Nanobody variants against a Bacillus group-specific protein

The surface that this nanobody covered on its target, a group-specific protein from Bacillus, was made mostly of strands, with a few adjoining loops. All structures and binding outcomes here were computed predictions, not measurements.

Target sequence: MEDIEQNVSIDLFGHVESIRFKDNKMILFSFIDDMRGELLCIARKNESILYYHIERDKRYHLQVNLKGFMKEAENGETYLNNGLYVKKVYLEKE

Starting nanobody: QVQLQESGGGLVQAGDSLRLSCTTSGSTFRIYATGWFRQAPGEEREFGASIYDDGDTYYADSVKGRFTISRDNAKNTVYLQMNSLKAEDTAVYYCAALEEYWSGGGVPRLYWGQGTQVTVSS

Structure prediction before any mutation:
């Protein structure tokens, strides 16, 4: 199995720093979490994201899944990547 | 390193058509998605159309029915056919590509072209 799925739910509180790519299917954005700093997040328009609207400079509470990926090339080199996948988006009030 | 080159922009009259091209070179991994975005002076860059590796396409409401995005994999080129152009379509058009490092996982790498000007006169 080339990919190992890990469903780790993490709560983030912060604001959107920049929207890197946004179309009708997905949003790739940087999020500055109050405790963890700047994180790169992916949100997809799927059935599990009910009421999210990601806008620059707005504060949110995000529930994200951390998913790790590792792939070994034929020459023995390994490539590691991580993803933060947005599951739920809430507006953070005062 | 991925490079994107837009072409096909120009000056046209309202009601005319144009076809933009975005040619991709230098990719090491699969291109997951390609999109066209546009930016008028003093405005934020806005989504126009996108095409994904599975062939799915998406359009902003403002261009739906008038613009068609398509792909020629043999030429590594994504096209934007723009019909029934209006003055409000005047903008610099940028293509963007998401290079997928892993199949179905991770944060894709994002690349932008330098843009091509489209001007629609009344």
């Amino acid at each position: 199995m080339e990919d190992i799925e890990q469903n780790v739910s993490i709560d983030l509180f912060g604001h959107v720093e920049s929207i890197r790519f946004k179309d009708n299917k997905m949003i790739l954005f940087s999020f500055i979490d109050d405790m963890r700093g700047e994180l790169l997040c992916i949100a997809r328009k799927n059935e599990s994201i009910l009421y999210y609207h990601i806008e620059r400079d707005k504060r949110y509470h995000l529930q994200v899944n951390l998913k790790g990926f590792m792939k070994e090339a034929e020459n023995g080199e390994t490539y590691l990547n991580n993803g933060l996948y947005v599951k739920k988006v809430y507006l953070e009030k005062e | 390193q991925v490079q994107l080159q837009e072409s096909g922009g120009g000056l046209v009259q309202a009601g005319d058509s144009l076809r933009l091209s975005c040619t991709t070179s230098g990719s090491t991994f699969r291109i997951y998605a390609t999109g066209w975005f546009r930016q008028a002076p003093g405005e934020e860059r806005e989504f126009g159309a996108s095409i994904y590796d599975d062939g799915d396409t998406y359009y902003a409401d403002s261009v739906k029915g008038r613009f068609t995005i398509s792909r020629d994999n043999a030429k590594n080129t994504v096209y934007l056919q723009m019909n029934s152009l209006k003055a409000e379509d005047t903008a610099v058009y940028y293509c963007a590509a998401l290079e997928e490092y892993w199949s179905g996982g991770g944060v894709p790498r994002l690349y932008w072209g330098q843009g091509t000007q489209v001007t629609v006169s009344s």

Residues are numbered sequentially along each chain, without an antibody numbering scheme. Each variant was made from, and compared with, the current lead, initially the starting nanobody.

The first variant was Leu98→Tyr + Ser103→Met, in CDR3. Leu98 had rested against the target's Phe21 and Met26, while Ser103 had no lasting contact. On this prediction, the pair would make binding much weaker. No reliable complex emerged. Tyrosine may have been too bulky for that hydrophobic spot, though the methionine could also have contributed.

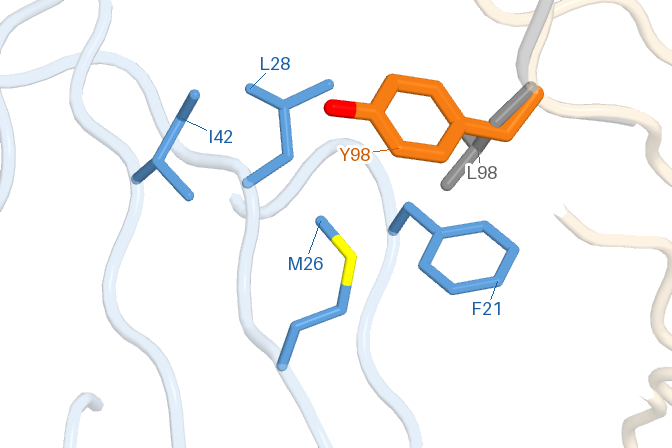
Leu98→Tyr overlaid on the earlier pose near target Phe21 and Met26, with the old side chain gray, the new one orange and target residues blue. Only one of the repeated predictions is pictured each time, with dashes for its possible hydrogen bonds; a bond that most other predictions lack is treated as absent in the text.

Next came Tyr52→Ser + Tyr58→Asn + Pro108→Ser. In CDR2, Tyr52 had hydrogen-bonded to the target's Asp23 and lain against Lys25 and Met26, and Tyr58 had covered Asn24 and Lys25. CDR3's Pro108 had met target Ile42. Modelling suggested far poorer binding. The nanobody could not be placed with confidence, plausibly because small polar residues replaced three packing rings at once.

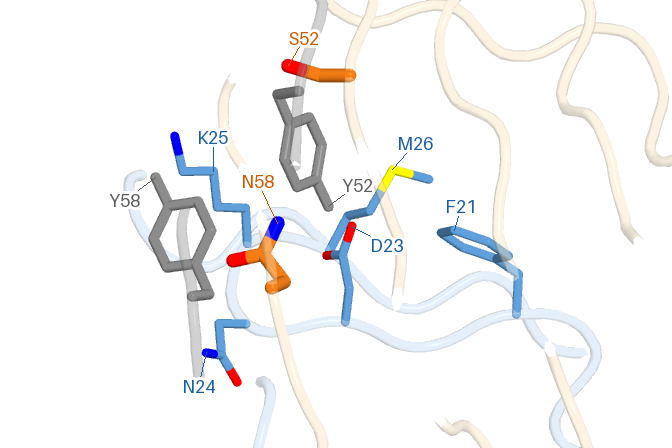
Tyr52→Ser and Tyr58→Asn beside target Asp23, Asn24, Lys25 and Met26.

Leu98→Ile + Trp102→Tyr altered the leucine on target Phe21 and Met26 and the CDR3 tryptophan on target Phe69 and Lys71. Given these swaps, the nanobody was expected to bind about as before. Both new residues kept the same partners, suggesting that similar chemistry sufficed. Elsewhere, CDR1 reached target Ala73 and Val107 left target Leu40. The lead stayed unchanged.

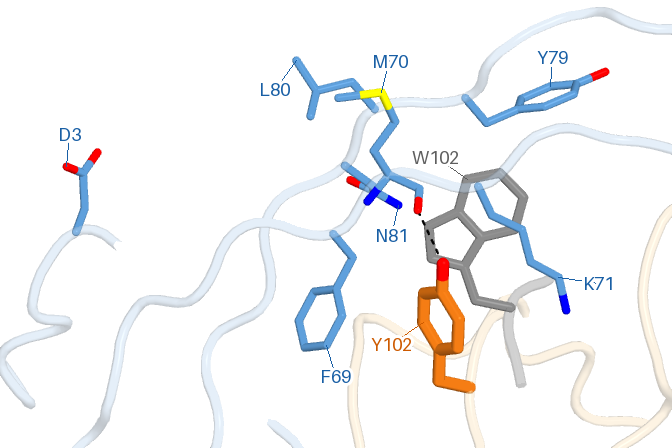
Trp102→Tyr near target Phe69 and Lys71.

In Ser50→Lys + Leu110→Ile, the CDR2 serine had hydrogen-bonded to target Asp23, and the CDR3 leucine had leaned on target Arg20 and Phe21. The result was a much looser predicted binder than the current lead. Its position on the target was uncertain. Lysine can pair with aspartate, but was perhaps too long for a space that serine fitted; the isoleucine's share was unknown.

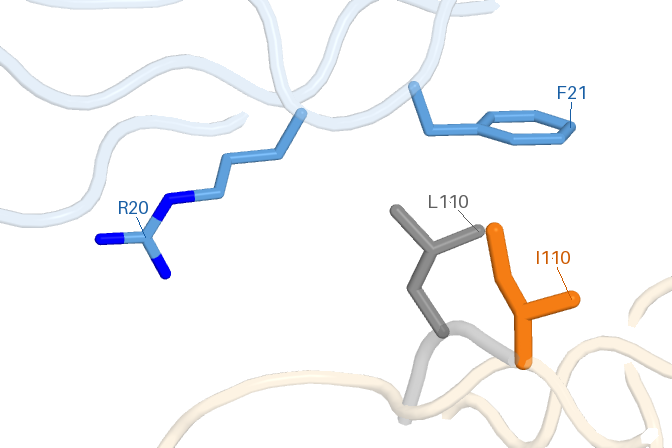
Leu110→Ile beside target Arg20 and Phe21.

Tyr58→Phe + Gly105→Trp + Gly106→Leu changed the ring over target Asn24 and Lys25, along with two CDR3 glycines. Gly105 had grazed target Phe69 and Tyr85, and Gly106 had made a backbone hydrogen bond to Tyr85. The set underperformed the lead in predicted binding. Phe58 retained its contacts, but Trp105 found no steady partner and Leu106 lost the hydrogen bond, only brushing target Ile42 and Tyr85. The loop may have needed glycine's flexibility.

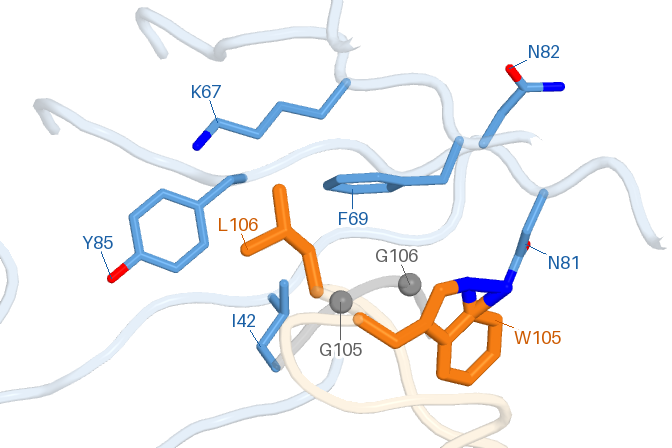
Gly105→Trp and Gly106→Leu near target Ile42, Phe69 and Tyr85.

Ser50→Lys + Leu98→Met again replaced the serine bonded to target Asp23, now together with the leucine on target Phe21 and Met26. On this prediction, binding would be much weaker. No dependable pose was found. Lysine was common to this and the earlier Ser50 variant, making it the likelier cause, though it was never tested alone.

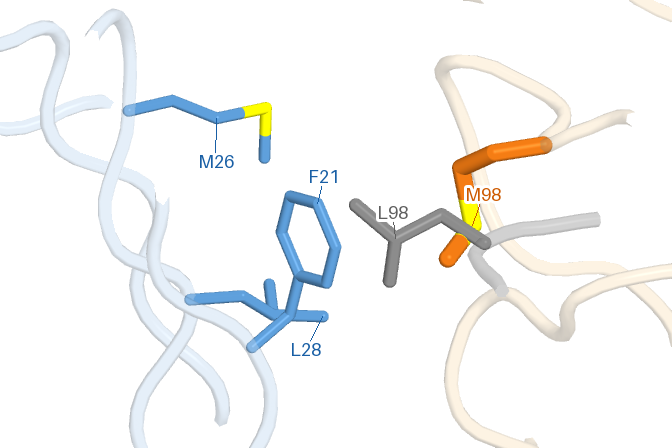
Leu98→Met beside target Phe21, Met26 and Leu28.

Glu100→Asp + Val107→Gly shortened two CDR3 residues. Glu100 had lacked a stable partner, and Val107 had sat against target Leu40. Evaluation suggested better binding, and this became the current lead. Asp100 formed a salt bridge with target Lys71, while Gly107 only skimmed Leu28 and Leu40. CDR1 gained a backbone hydrogen bond from Thr28 to target Glu74 and packing from Phe29 onto Glu72 and Ala73, although Gly106 lost its bond to Tyr85. The shorter acid and more flexible loop may together have allowed a better fit.

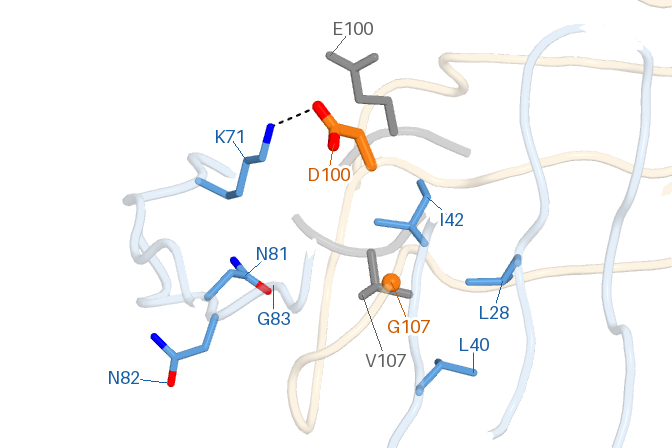
Glu100→Asp and Val107→Gly with target Lys71, Leu28 and Leu40.

Ser50→Thr + Trp102→Tyr followed. Ser50 still bonded to target Asp23, while Trp102 now lay among target Ile42, Phe69, Asn81, Gly83 and Tyr85, with a backbone hydrogen bond to Asn81. With these swaps, the nanobody would likely bind no differently. Threonine preserved the hydroxyl bond to Asp23. Tyr102 kept the tryptophan's contacts, adding Asn82 and a hydrogen bond to Tyr85, which perhaps only offset its smaller ring. The pair was not adopted.

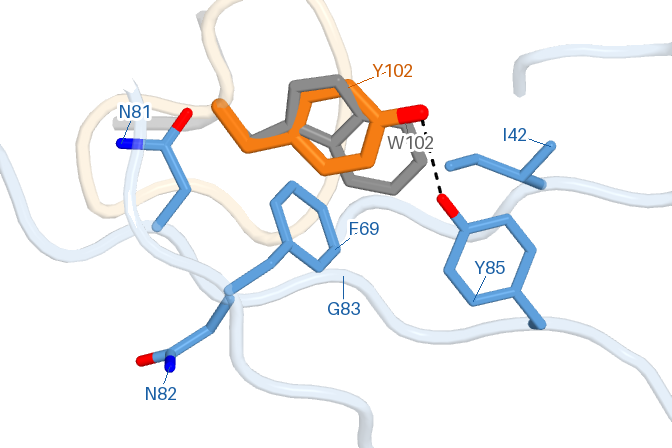
Trp102→Tyr among target Ile42, Asn81 and Tyr85.

Arg30→Ser + Tyr52→Leu removed a CDR1 positive charge close to the target's like-charged Lys71, and the tyrosine spanning target Asp23, Lys25 and Met26. The variant was predicted to bind far more loosely than the lead. It had no trustworthy pose. Any relief of repulsion was probably outweighed by losing the tyrosine's ring and hydroxyl.

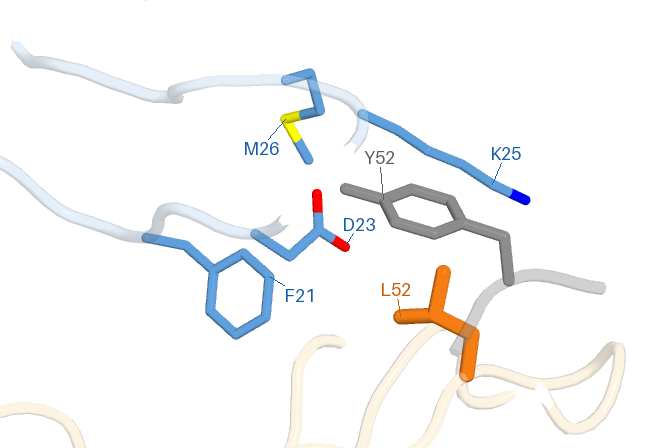
Tyr52→Leu beside target Asp23, Lys25 and Met26.

Tyr32→Leu + Trp102→Tyr paired a CDR1 residue that had only grazed target Met26 and Arg44 with the tryptophan between target Ile42 and Tyr85. This set outperformed the lead in predicted binding and replaced it. Tyr102 hydrogen-bonded to Tyr85 and also reached Lys71, while Leu32 made no lasting contact. Tyr102 had appeared twice in variants with no gain, so Leu32 may have helped indirectly, but the contacts did not show how.

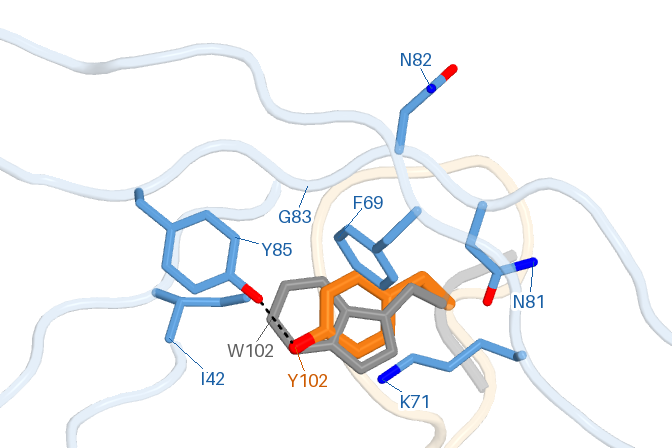
Trp102→Tyr with target Ile42, Lys71, Asn81 and Tyr85.

In Phe29→Arg + Ser50→Thr + Arg109→Asn, Phe29 had touched target Glu72, Ala73 and Tyr79, Ser50 had held target Asp23, and CDR3's Arg109 had no steady partner. On this prediction, the swaps would make binding stronger, and all three were carried forward. Arg29 rested on Tyr79, Thr50 kept its bond and added packing against target Phe21, and Asn109 stayed unengaged. Asp100 gained hydrogen bonds to target Tyr79 and Asn81, while Tyr101 left Asn81 and Tyr102 left Phe69 and Lys71. A resettled CDR3 may explain the gain, but no single swap could be credited.

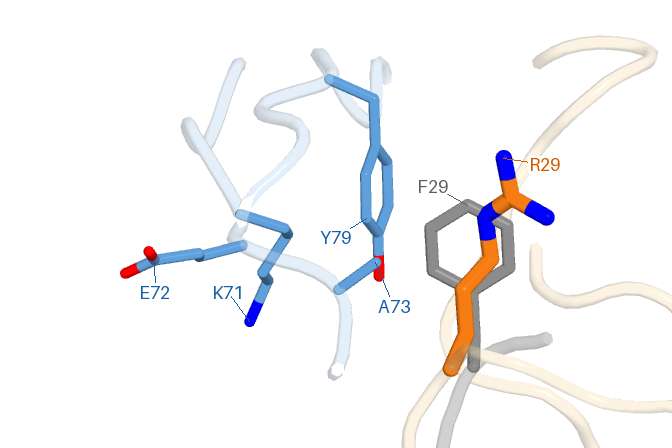
Phe29→Arg near target Glu72, Ala73 and Tyr79.

Tyr101→Phe + Gly105→Ala made two small changes in CDR3, where Tyr101 had lain against target Tyr79 and Gly105 now brushed target Leu40 and Asn82. Modelling suggested much poorer binding. Phe101 moved onto target Ile42, Asn81 and Asn82, and Ala105 had no stable contact. Asp100 lost its packing on Lys71 and its backbone bonds to Tyr79 and Asn81, despite forming other contacts with Tyr79. Removing a hydroxyl and adding a methyl apparently rearranged the loop.

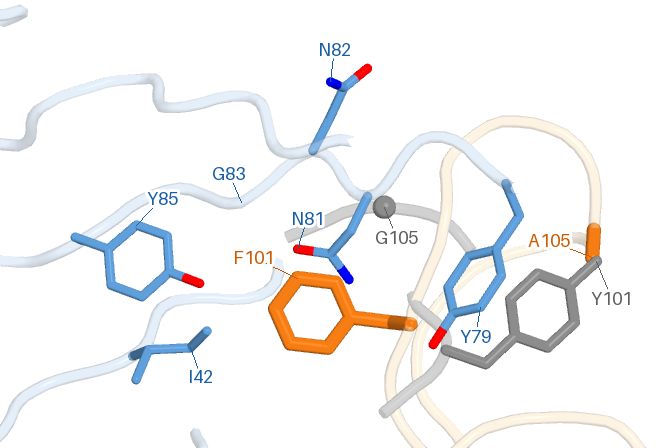
Tyr101→Phe and Gly105→Ala near target Ile42, Tyr79, Asn81 and Asn82.

Thr28→Asn + Tyr52→Phe + Asp100→Trp involved all three CDRs. Thr28 had bonded to the backbone of target Glu74, Tyr52 to Asp23, and Asp100 to Lys71, Tyr79 and Asn81. So altered, the nanobody would likely bind far worse. No convincing complex was obtained. Phenylalanine lacks the hydroxyl for Asp23 and tryptophan the charge for Lys71, so either loss could have been responsible.

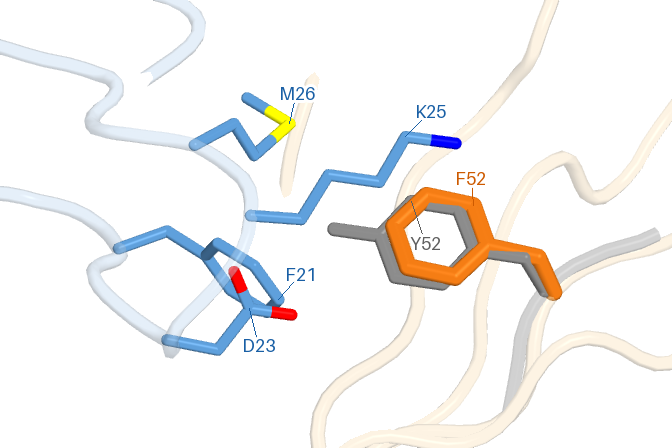
Tyr52→Phe overlaid on the earlier pose beside target Asp23, Lys25 and Met26.

Asp100→Glu + Gly107→Val restored two starting residues. Asp100 had been salt-bridged to target Lys71, and Gly107 had lightly touched target Leu28, Leu40, Ile42 and Asn82. The resulting nanobody was a much looser predicted binder than the lead. Val107 packed against Leu28 and Leu40, but Glu100 found no steady partner and the pose shifted. New bonds formed to target Met70 and Tyr85, while contacts with Glu74, Tyr79 and Asn24 were lost. This supported the value of Asp100 and Gly107 as a pair, without separating them.

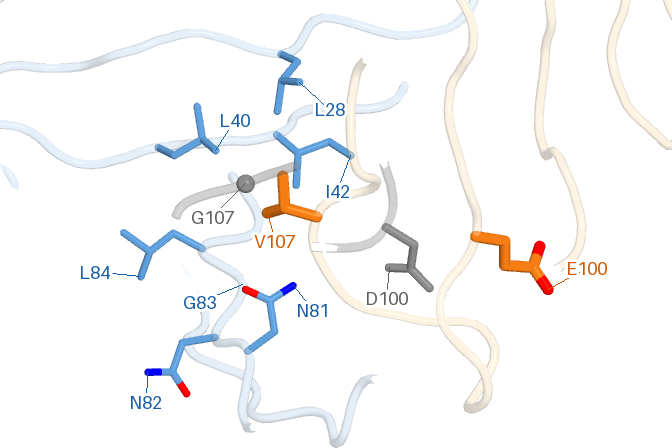
Asp100→Glu and Gly107→Val near target Leu28, Leu40 and Asn81.

Tyr52→Gly + Tyr102→Asp replaced the ring at target Asp23 and the one that covered target Ile42 and Asn81 to Gly83 while bonding to Tyr85. The set fell far short of the lead in predicted binding. No pose was well defined, probably because two packing surfaces were removed and a charge was put beside hydrophobic Ile42.

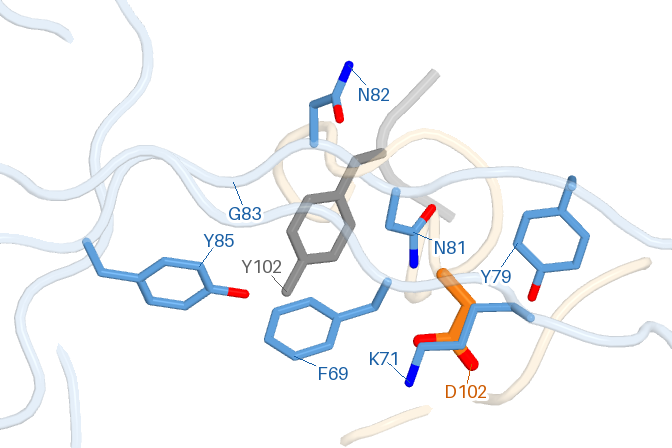
Tyr102→Asp overlaid on the earlier pose near target Asn81, Asn82, Gly83 and Tyr85.

Thr28→Gly + Leu98→Ser changed the residue bonded to target Glu74's backbone and the leucine on target Phe21 and Met26. On this prediction, binding would be much weaker. The nanobody's placement was unresolved. Serine probably left the hydrophobic patch uncovered, and glycine may have loosened CDR1.

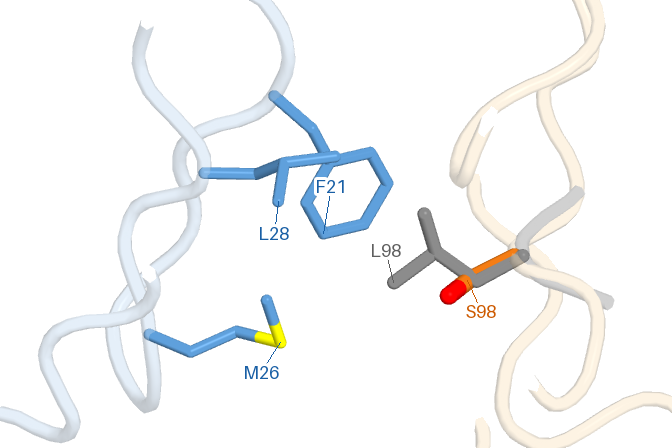
Leu98→Ser overlaid on the earlier pose beside target Phe21, Met26 and Leu28.

The best design overall carried Phe29→Arg + Tyr32→Leu + Ser50→Thr + Glu100→Asp + Trp102→Tyr + Val107→Gly + Arg109→Asn. It was predicted to bind far better than the starting nanobody, with a confidently modelled interface.

Final nanobody: QVQLQESGGGLVQAGDSLRLSCTTSGSTRRILATGWFRQAPGEEREFGATIYDDGDTYYADSVKGRFTISRDNAKNTVYLQMNSLKAEDTAVYYCAALEDYYSGGGGPNLYWGQGTQVTVSS

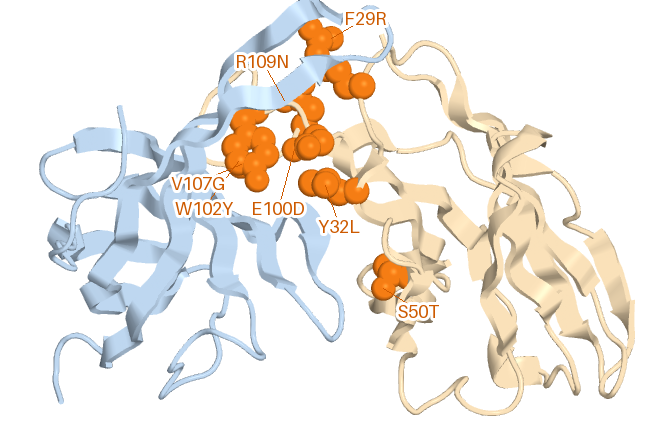
The whole final complex, with the target pale blue, the nanobody pale orange and side chains that differ from the start as orange spheres.

The predictions favored hydrophobic cover for the target's Phe21 and Met26, with leucine or isoleucine at binder position 98, supported by Phe37 and Leu110. Target Asp23 was best served by serine or threonine at 50 and tyrosine at 52. Nearby, the binder's Phe47 and Tyr58 covered target Asn24, and Glu44 paired with target Arg56.

Around target Lys71, Tyr79 and Asn81, the predictions favored a short acid at binder position 100 together with glycine at 107, tyrosine at 101 and an aromatic ring at 102. Thr28 held target Glu74 through its backbone, Gly106 likewise held Asn82 and Leu84, and Pro108 covered Ile42. The changes to avoid were lysine at 50, replacement of Tyr52, tyrosine or serine at 98, aspartate at 102 and added side chains at glycines 105 to 107. Because swaps were always tested in combination, each of these preferences remained an inference.